Side-chain changes in a minibinder against para-nitrobenzyl esterase

A phenylalanine on a surface helix marks this site on para-nitrobenzyl esterase from Actinomycetes, with leucines, methionines and glycine-rich loops around it. A 90-residue minibinder faced the site with two helices and was mutated in steps, each made on the best design so far. All structures and binding outcomes here were estimated by computation, and none has been measured.

Target sequence: MPGPFLSSALAGDIGAAIAAELGLRATVDDLAGVEPALLTAAGDSVAAGIAARSRRWGTAAHGSILFAPVVDGEVLPVTPWRALADGAGRGVDLLAGHTRDEHRLFAFLGGVLGRVTPEQAATALSIFAPGRYDLAYPEAGPDRLHELVHSDWLFRMPSLHLAEAQVAGGGRAHLYELAWSAPGMGGVLGACHGLDVPLVFGNLTEGQPAMLLGSPPGAGAAELSAQMRSAWTRFAADGDPGWAGYDTAGRLTRVFDDAAAVVPYPEEASRVLWRGHSFDPLPLLDV

Starting binder sequence: SEEEKKKRIAKEIENWIDFLFEYFRGPILTSALFALLYLYEKLVGNKKELKEVSEKIIKRLKDNPKEYFPPGVDAEEEIKELEEKFKELQ

Co-folded model of the target and the binder:
Amino acid sequence: MPGPFLSSALAGDIGAAIAAELGLRATVDDLAGVEPALLTAAGDSVAAGIAARSRRWGTAAHGSILFAPVVDGEVLPVTPWRALADGAGRGVDLLAGHTRDEHRLFAFLGGVLGRVTPEQAATALSIFAPGRYDLAYPEAGPDRLHELVHSDWLFRMPSLHLAEAQVAGGGRAHLYELAWSAPGMGGVLGACHGLDVPLVFGNLTEGQPAMLLGSPPGAGAAELSAQMRSAWTRFAADGDPGWAGYDTAGRLTRVFDDAAAVVPYPEEASRVLWRGHSFDPLPLLDV
Amino acid sequence: SEEEKKKRIAKEIENWIDFLFEYFRGPILTSALFALLYLYEKLVGNKKELKEVSEKIIKRLKDNPKEYFPPGVDAEEEIKELEEKFKELQ
């Protein structure tokens, strides 16, 4: 999942803010000897106050993005979407996808799940939305709108656009959506961010990822995991995960849920909203 | 049974509490702890147990505030706000 990319200028300003929490400059000389725990604590302090930085950091501050890959013109000369669209991925098969309810875990951790106000939703839409979510999702309340725009901005649309860029560049891509709801926590997390990881690796009963699945995970989790592992191992071996490749005409997508399905991309309303959007590196704003 | 489901959910929430204390710090930690207790109230509904879990969380934070709050964060204010929110659930 590609997520946002930072410009060098923005990454540098974030690094300077973190170093300043320690009374240091953001240089190798100053930072090389710092205990990692102190750097983590400094980063946590900057993250706690990130809202105050929205004038300079823009959507990175609004999205609570402190760390991300940097497009620097050297190691990473352009974004992955640009590179794939220009043909960089022609010799490689791509498997891309996302969960249905990507933002829900973060809404939970942020204390707003089930409690998003109309004002909070309107603010999120004003910052992140490339178009009219109220027209695309006319029945959606504030919690739903807030979840949709955050899920689309950070996860769902970047992954969809990655598959589209690969195909536009003449490469092969396969697309999936995990729509199966995590059964843990009474089911409140839905098909949340990170749910595909334990299902693909099969570590259903142990560790922190398994906490999403409940204890014990039901037979449905095991069956879904077997399907996903089969698809991923087929893809690793043959470049073919077991469903038709993505193209812009059919938009065929494997949906992982209780019942297996291959359908046109199911989040069509969001796809249309984001069709013309460019995921450029996030800039440092000069204010 | 319904009672068995509630006990299982309560145990899952307790495991998440331990996970949060291990891996999260500052306002993210307190926000997520509130979210867990909100779900405890909605899904388990045992007010006495909710109060007990709330008090254990607050004590743990107060006993070692530097462990859970980075420099630059007002730990006393964060803990006070969380404690007030927990009382609203009770």

In the starting model, the binder's first helix laid Trp16 against target Met185, Met211 and Leu212. Its second helix ran along target Phe108, Leu109 and Gly110 and reached Arg115 in the loop beyond.

The first step was Ala32Trp, which, per the model, probably impaired recognition of the target severely. In the binder's second helix, Ala32 had rested against target Leu109, and their backbones shared a hydrogen bond. With tryptophan, the binder could not be placed reliably. Backbones this close presumably left no room for an indole ring, and alanine was retained.

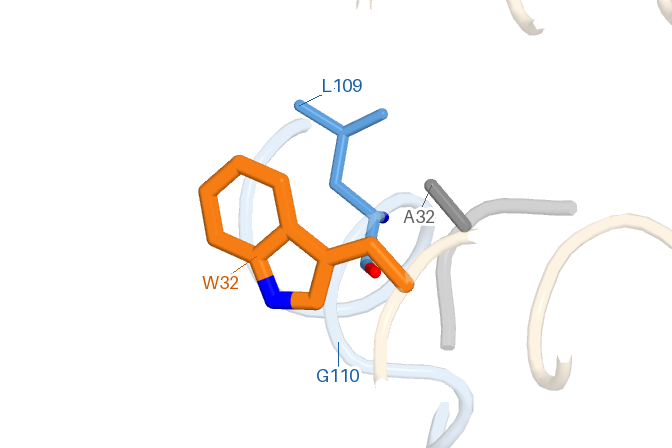
Ala32Trp is shown with the old side chain in gray, the new one in orange, and target Leu109 and Gly110 in blue. Dashes in these pictures mark polar contacts in a single prediction; the discussion ignores those that don't recur across predictions.

With Ala32Leu, the predicted association of the binder with the target seemed to deteriorate. Again no dependable bound arrangement emerged. Leucine is smaller than tryptophan and is a natural partner for target Leu109, but even it may have been too bulky for the backbones to meet. It was dropped.

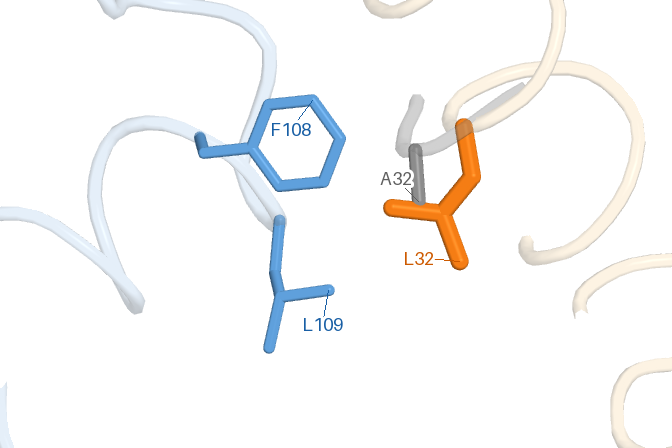
Ala32Leu is shown beside target Phe108 and Leu109.

From what the model said, Glu22Arg likely had no effect on binding. Glu22, in the binder's first helix, had no lasting contact with the target, and arginine only grazed target Gln208. The position apparently lay too far out for a charge reversal to matter, so glutamate stayed.

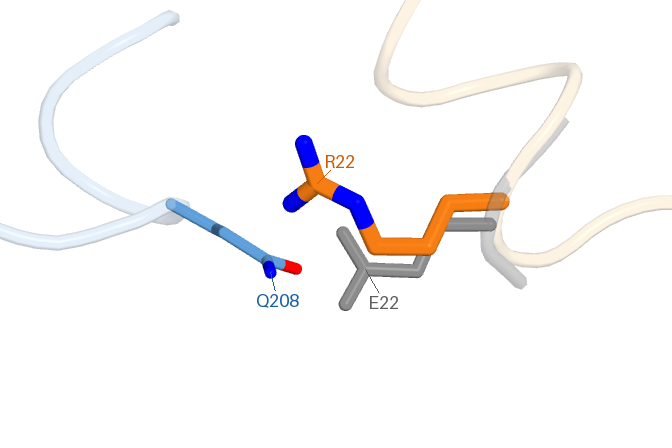
Glu22Arg is shown with target Gln208.

Leu39Lys, compared with the best design so far, was predicted to reduce affinity for the target. Leu39, in the binder's second helix, had nestled against target Phe108 and Val188, whereas the lysine variant had no convincing placement. Burying a charge among nonpolar groups strips it of water without offering a partner, a plausible cause of the loss. The starting design remained in use.

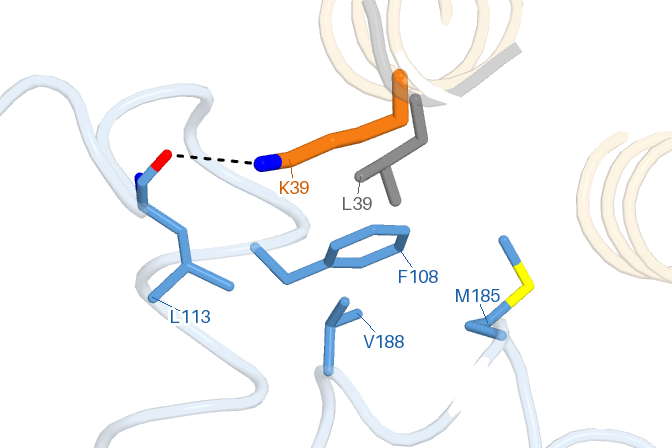
Leu39Lys is shown among target Phe108, Leu113, Met185 and Val188.

Per the model, Phe19Tyr probably left recognition of the target intact. Either ring, projecting from the binder's first helix, lay against target Gln208 and Met211, and the tyrosine added a hydrogen bond to Gln208. Such a bond can bring little net gain when it replaces bonds to water. The mutation was not adopted at this step.

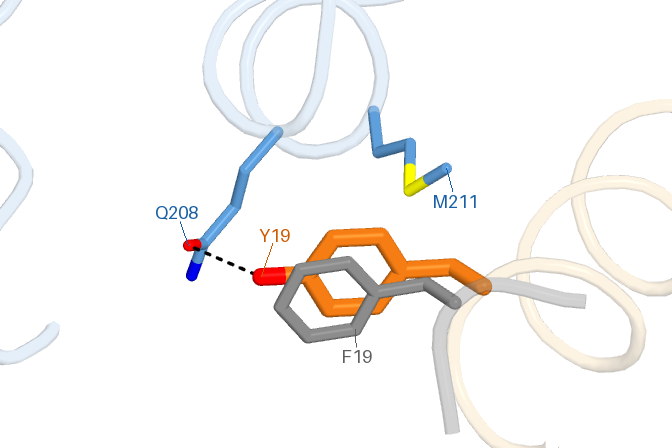
Phe19Tyr is shown next to target Gln208 and Met211.

With Leu39Phe, the modelled association seemed to improve. Phenylalanine preserved the contacts with target Phe108 and Val188 and also reached target Leu113. The broader ring probably covered this hydrophobic patch more fully than leucine had, and the variant became the best design so far.

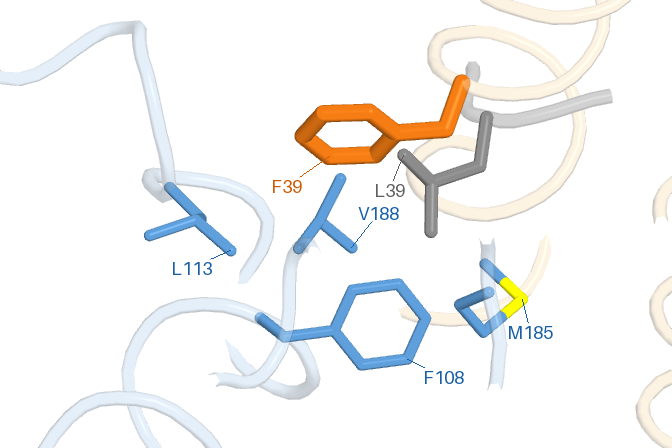
Leu39Phe is shown among target Phe108, Leu113, Met185 and Val188.

The model suggested that Asn15Trp likely made no difference to binding. Asn15, in the binder's first helix, had leaned on target Met211, while tryptophan met target Ser215 instead. The larger side chain appeared merely to exchange partners, and it was not kept.

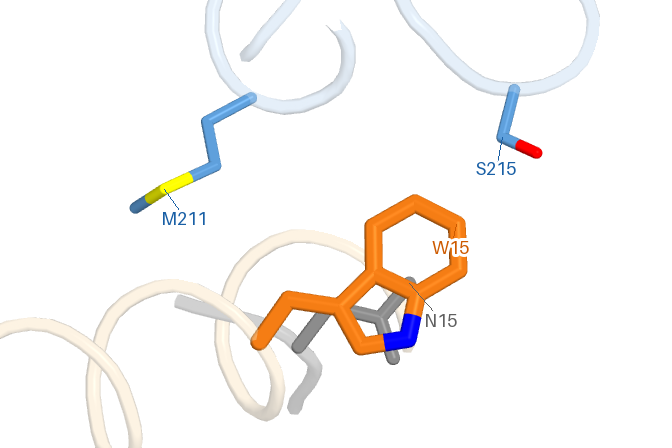
Asn15Trp is shown with target Met211 and Ser215.

Phe19Tyr, now made on the design carrying Phe39, was predicted to enhance affinity for the target. As before, tyrosine lay against target Gln208 and Met211 and formed a hydrogen bond to Gln208, so the contacts did not explain the different result. A mutation that looks neutral in one background can be worth testing in another. Tyr19 was carried forward with Phe39.

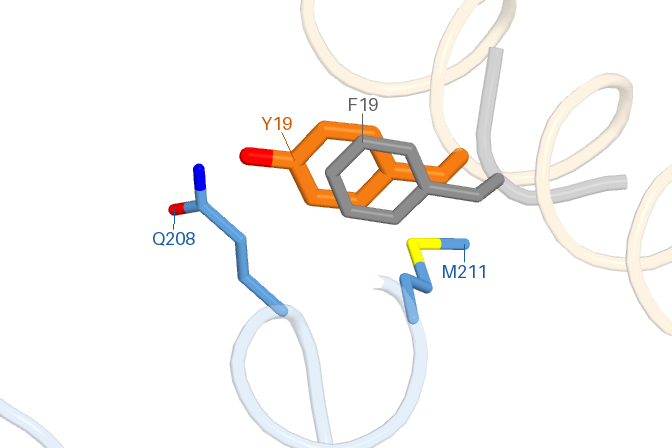
Phe19Tyr is shown beside target Gln208 and Met211.

Per the model, Ile9Gln/Glu12Leu/Pro70His probably impaired recognition of the target greatly. In the binder's first helix, Ile9 had sat against target Gly186, and glutamine only brushed that loop. Leucine at position 12 touched target Gly184 and Met211 but lost the glutamate's hydrogen bond to the backbone of target Met185. In a binder loop, His70 formed a hydrogen bond to target Asp44 and traded contact with target Ser45 for Ala41.

Elsewhere, binder Leu43 gained contact with target Met185 and Gly186, while binder Ile28 parted from target Leu109. The lost hydrogen bond may have mattered, but no single mutation could be blamed, and all three were discarded.

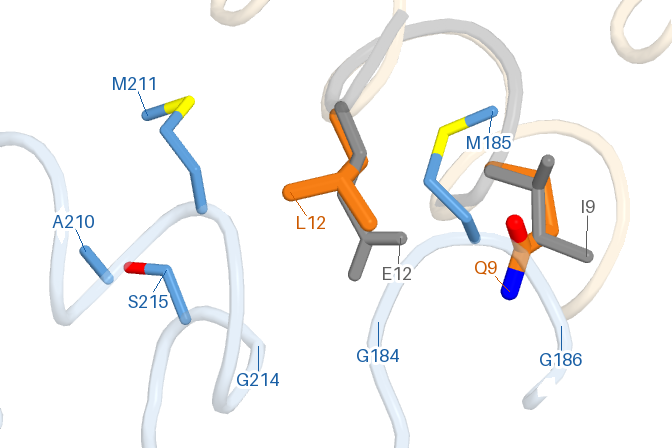
Glu12Leu and Ile9Gln are shown near target residues including Gly184, Met185, Gly186 and Met211.

With Leu36Ala, the computed association seemed to improve greatly. Leu36, in the binder's second helix, had pressed against target Phe108 and Met185, whereas alanine scarcely reached Phe108. Binder Lys85 also came near target Arg115, a normally unfavorable meeting of like charges. These contacts did not account for the gain, although removing bulk may have let the helix settle more comfortably over Phe108. Ala36 joined the best design so far.

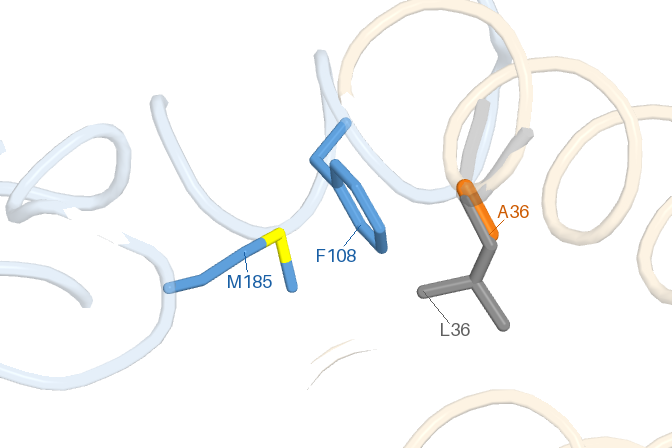
Leu36Ala is shown with target Phe108 and Met185.

From what the model said, Tyr19Leu likely diminished binding. In this background, binder Tyr19 touched target Gln208 and Met211 without its earlier hydrogen bond, and leucine held on to Met211 alone. Binder Ile28 also left target Leu109, and binder Lys85 moved away from target Arg115. The ring's reach toward Gln208 thus appeared useful in itself, and tyrosine stayed.

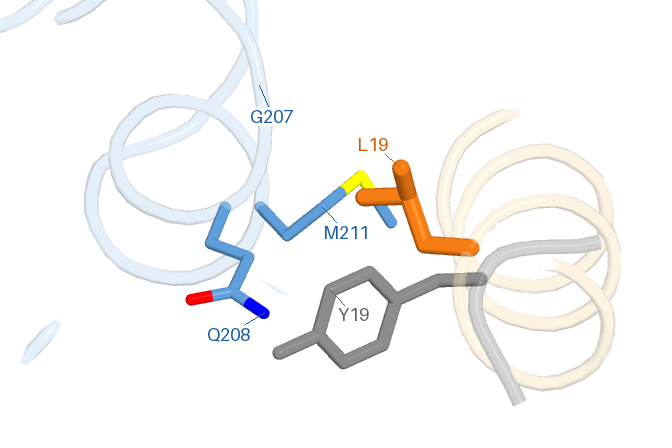
Tyr19Leu is shown beside target Gly207, Gln208 and Met211.

Ser31Asn/Ala32Lys/Phe39Trp, compared with the best design so far, was predicted to reduce affinity sharply. All three lay in the binder's second helix. Ser31 had touched target Gly110 and bonded to the backbone of target Leu109, but asparagine found no stable partner. Lys32 lost the backbone hydrogen bond to Leu109 and hardly met that residue. Trp39 stayed against target Phe108 and Leu113 and bonded to the Phe108 backbone, but let go of target Val188.

The whole binder shifted, bringing its Trp16 to target Leu109 and its Ile28 to target Asp44. Binder Trp16 lost its hydrogen bond to target Met211, and binder Asn15 and Phe24 left target Met211 and Leu109, respectively. Crowding at position 32 would fit the earlier steps, although this combination did not isolate it. None of the three was kept.

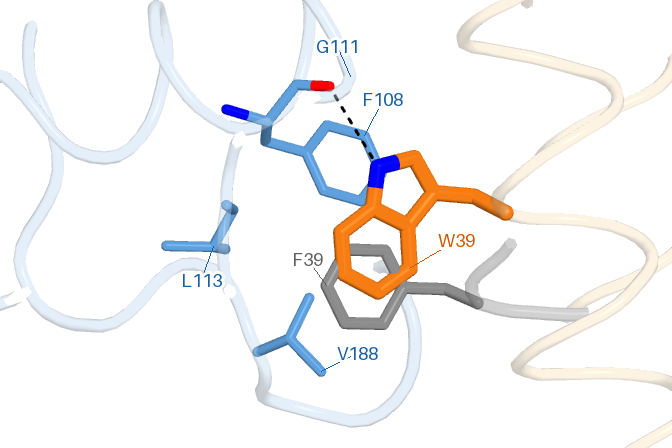
Phe39Trp is shown among target Phe108, Gly111, Leu113 and Val188.

Per the model, Phe39Ile probably weakened recognition of the target by a wide margin. Isoleucine still met target Phe108 and Val188 but, like the original leucine, fell short of target Leu113. This supported the idea that spanning the whole patch mattered. Isoleucine also branches close to the backbone, which may have hindered its fit. Phenylalanine was retained.

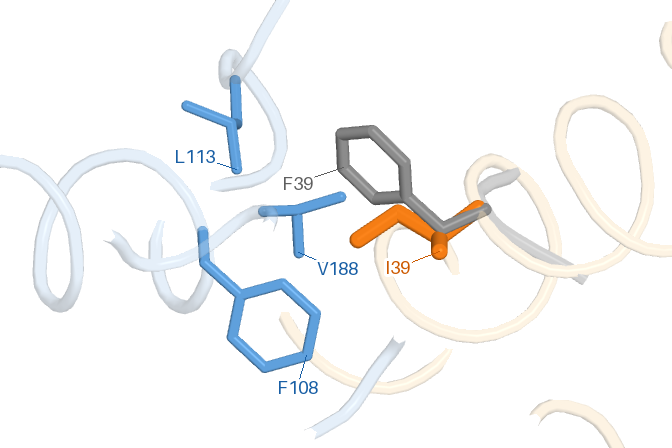
Phe39Ile is shown with target Phe108, Leu113 and Val188.

With Ala32Gly/Ala35Ser/Glu41Lys, all in the binder's second helix, the predicted association seemed to improve. Gly32 gave up side-chain contact with target Leu109 but preserved the backbone hydrogen bond. Ser35 stayed against target Phe108, as alanine had, and added a hydrogen bond to its backbone. Neither residue at position 41 engaged the target consistently.

Binder Phe34 also gained contact with target Gly111, and binder Lys85 no longer sat near target Arg115. A closer approach, secured by the serine hydroxyl, was one possible explanation, but the credit could not be divided. All three mutations were carried forward.

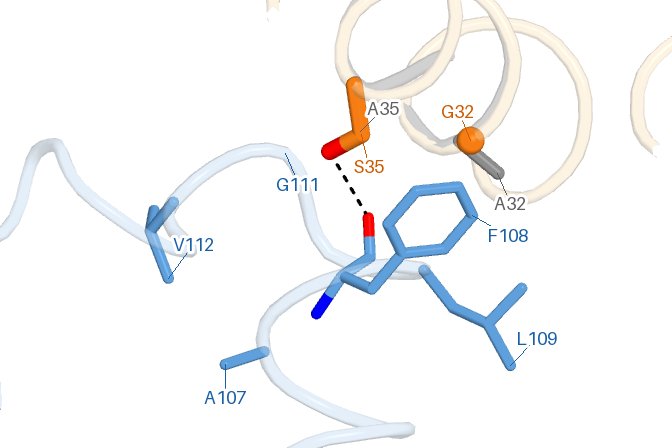
Ala35Ser and Ala32Gly are shown along target Ala107, Phe108, Leu109, Gly111 and Val112.

The model indicated that Phe34Ile/Tyr38Pro/Phe39Glu likely diminished binding severely. Binder Phe34 had lain against target Gly111 and Arg115, which isoleucine only skimmed. Pro38 lost the tyrosine's hydrogen bond to the backbone of target Gly114 and most of its contact with Arg115. Glu39 kept target Val188 but lost Phe108 and Leu113.

New contacts from binder Ile9 to target Met185 and from binder Ser35 to the backbone of target Gly111 did not compensate. The missing rings, a proline within a helix and a charge on a nonpolar patch could each have contributed. The combination was rejected.

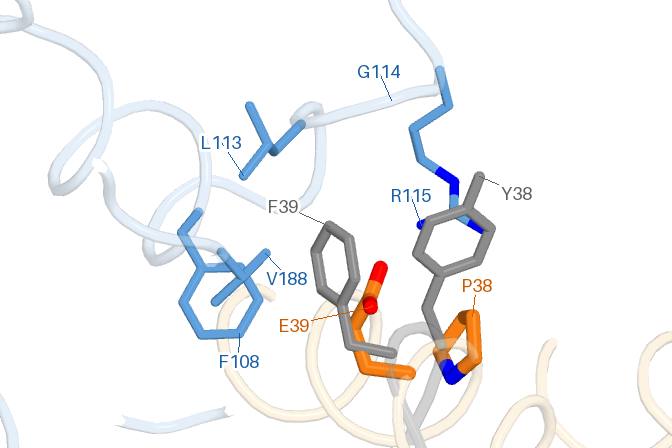
Phe39Glu and Tyr38Pro are shown near target Phe108, Leu113, Gly114, Arg115 and Val188.

The best design overall carried Phe19Tyr/Ala32Gly/Ala35Ser/Leu36Ala/Leu39Phe/Glu41Lys. It was predicted to bind far better than the starting design, and its interface was modelled with confidence.

Final binder sequence: SEEEKKKRIAKEIENWIDYLFEYFRGPILTSGLFSALYFYKKLVGNKKELKEVSEKIIKRLKDNPKEYFPPGVDAEEEIKELEEKFKELQ

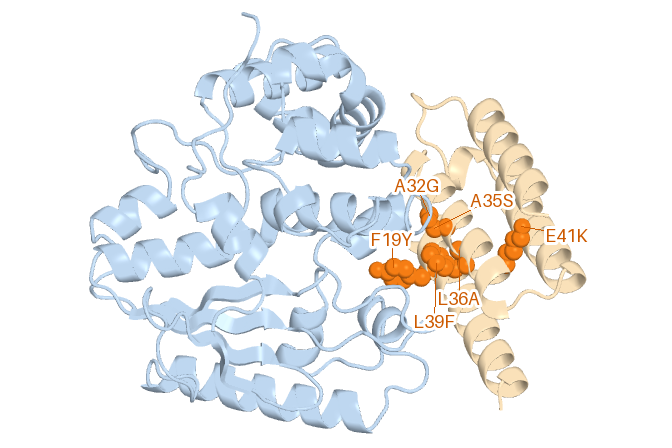
The final complex is shown with the target in pale blue, the binder in pale orange and the side chains that differ from the start as orange spheres.

Taken together, the predictions favored a binder helix lying close against target Phe108 and Leu109, with small residues on the facing side. Ser31, Gly32 and Ser35 made hydrogen bonds to the target backbone there, and alanine did much better than leucine at binder position 36. Aromatic rings flanked this small face. Binder position 39 did best with phenylalanine, the only residue tried that spanned target Phe108, Leu113 and Val188, while binder Phe34 and Tyr38 lay against target Arg115.

On the binder's first helix, the predictions favored tyrosine at position 19, across target Gln208 and Met211. The best design also kept Trp16 among target Phe108, Met185, Leu189 and Met211, and Glu12 bonded to the Met185 backbone, although neither was mutated alone. The changes tried at binder positions 15 and 22 made little difference. The predictions argued against bulk at 32 and 36, against leucine at 19, and against a charged or aliphatic side chain in place of the ring at 39.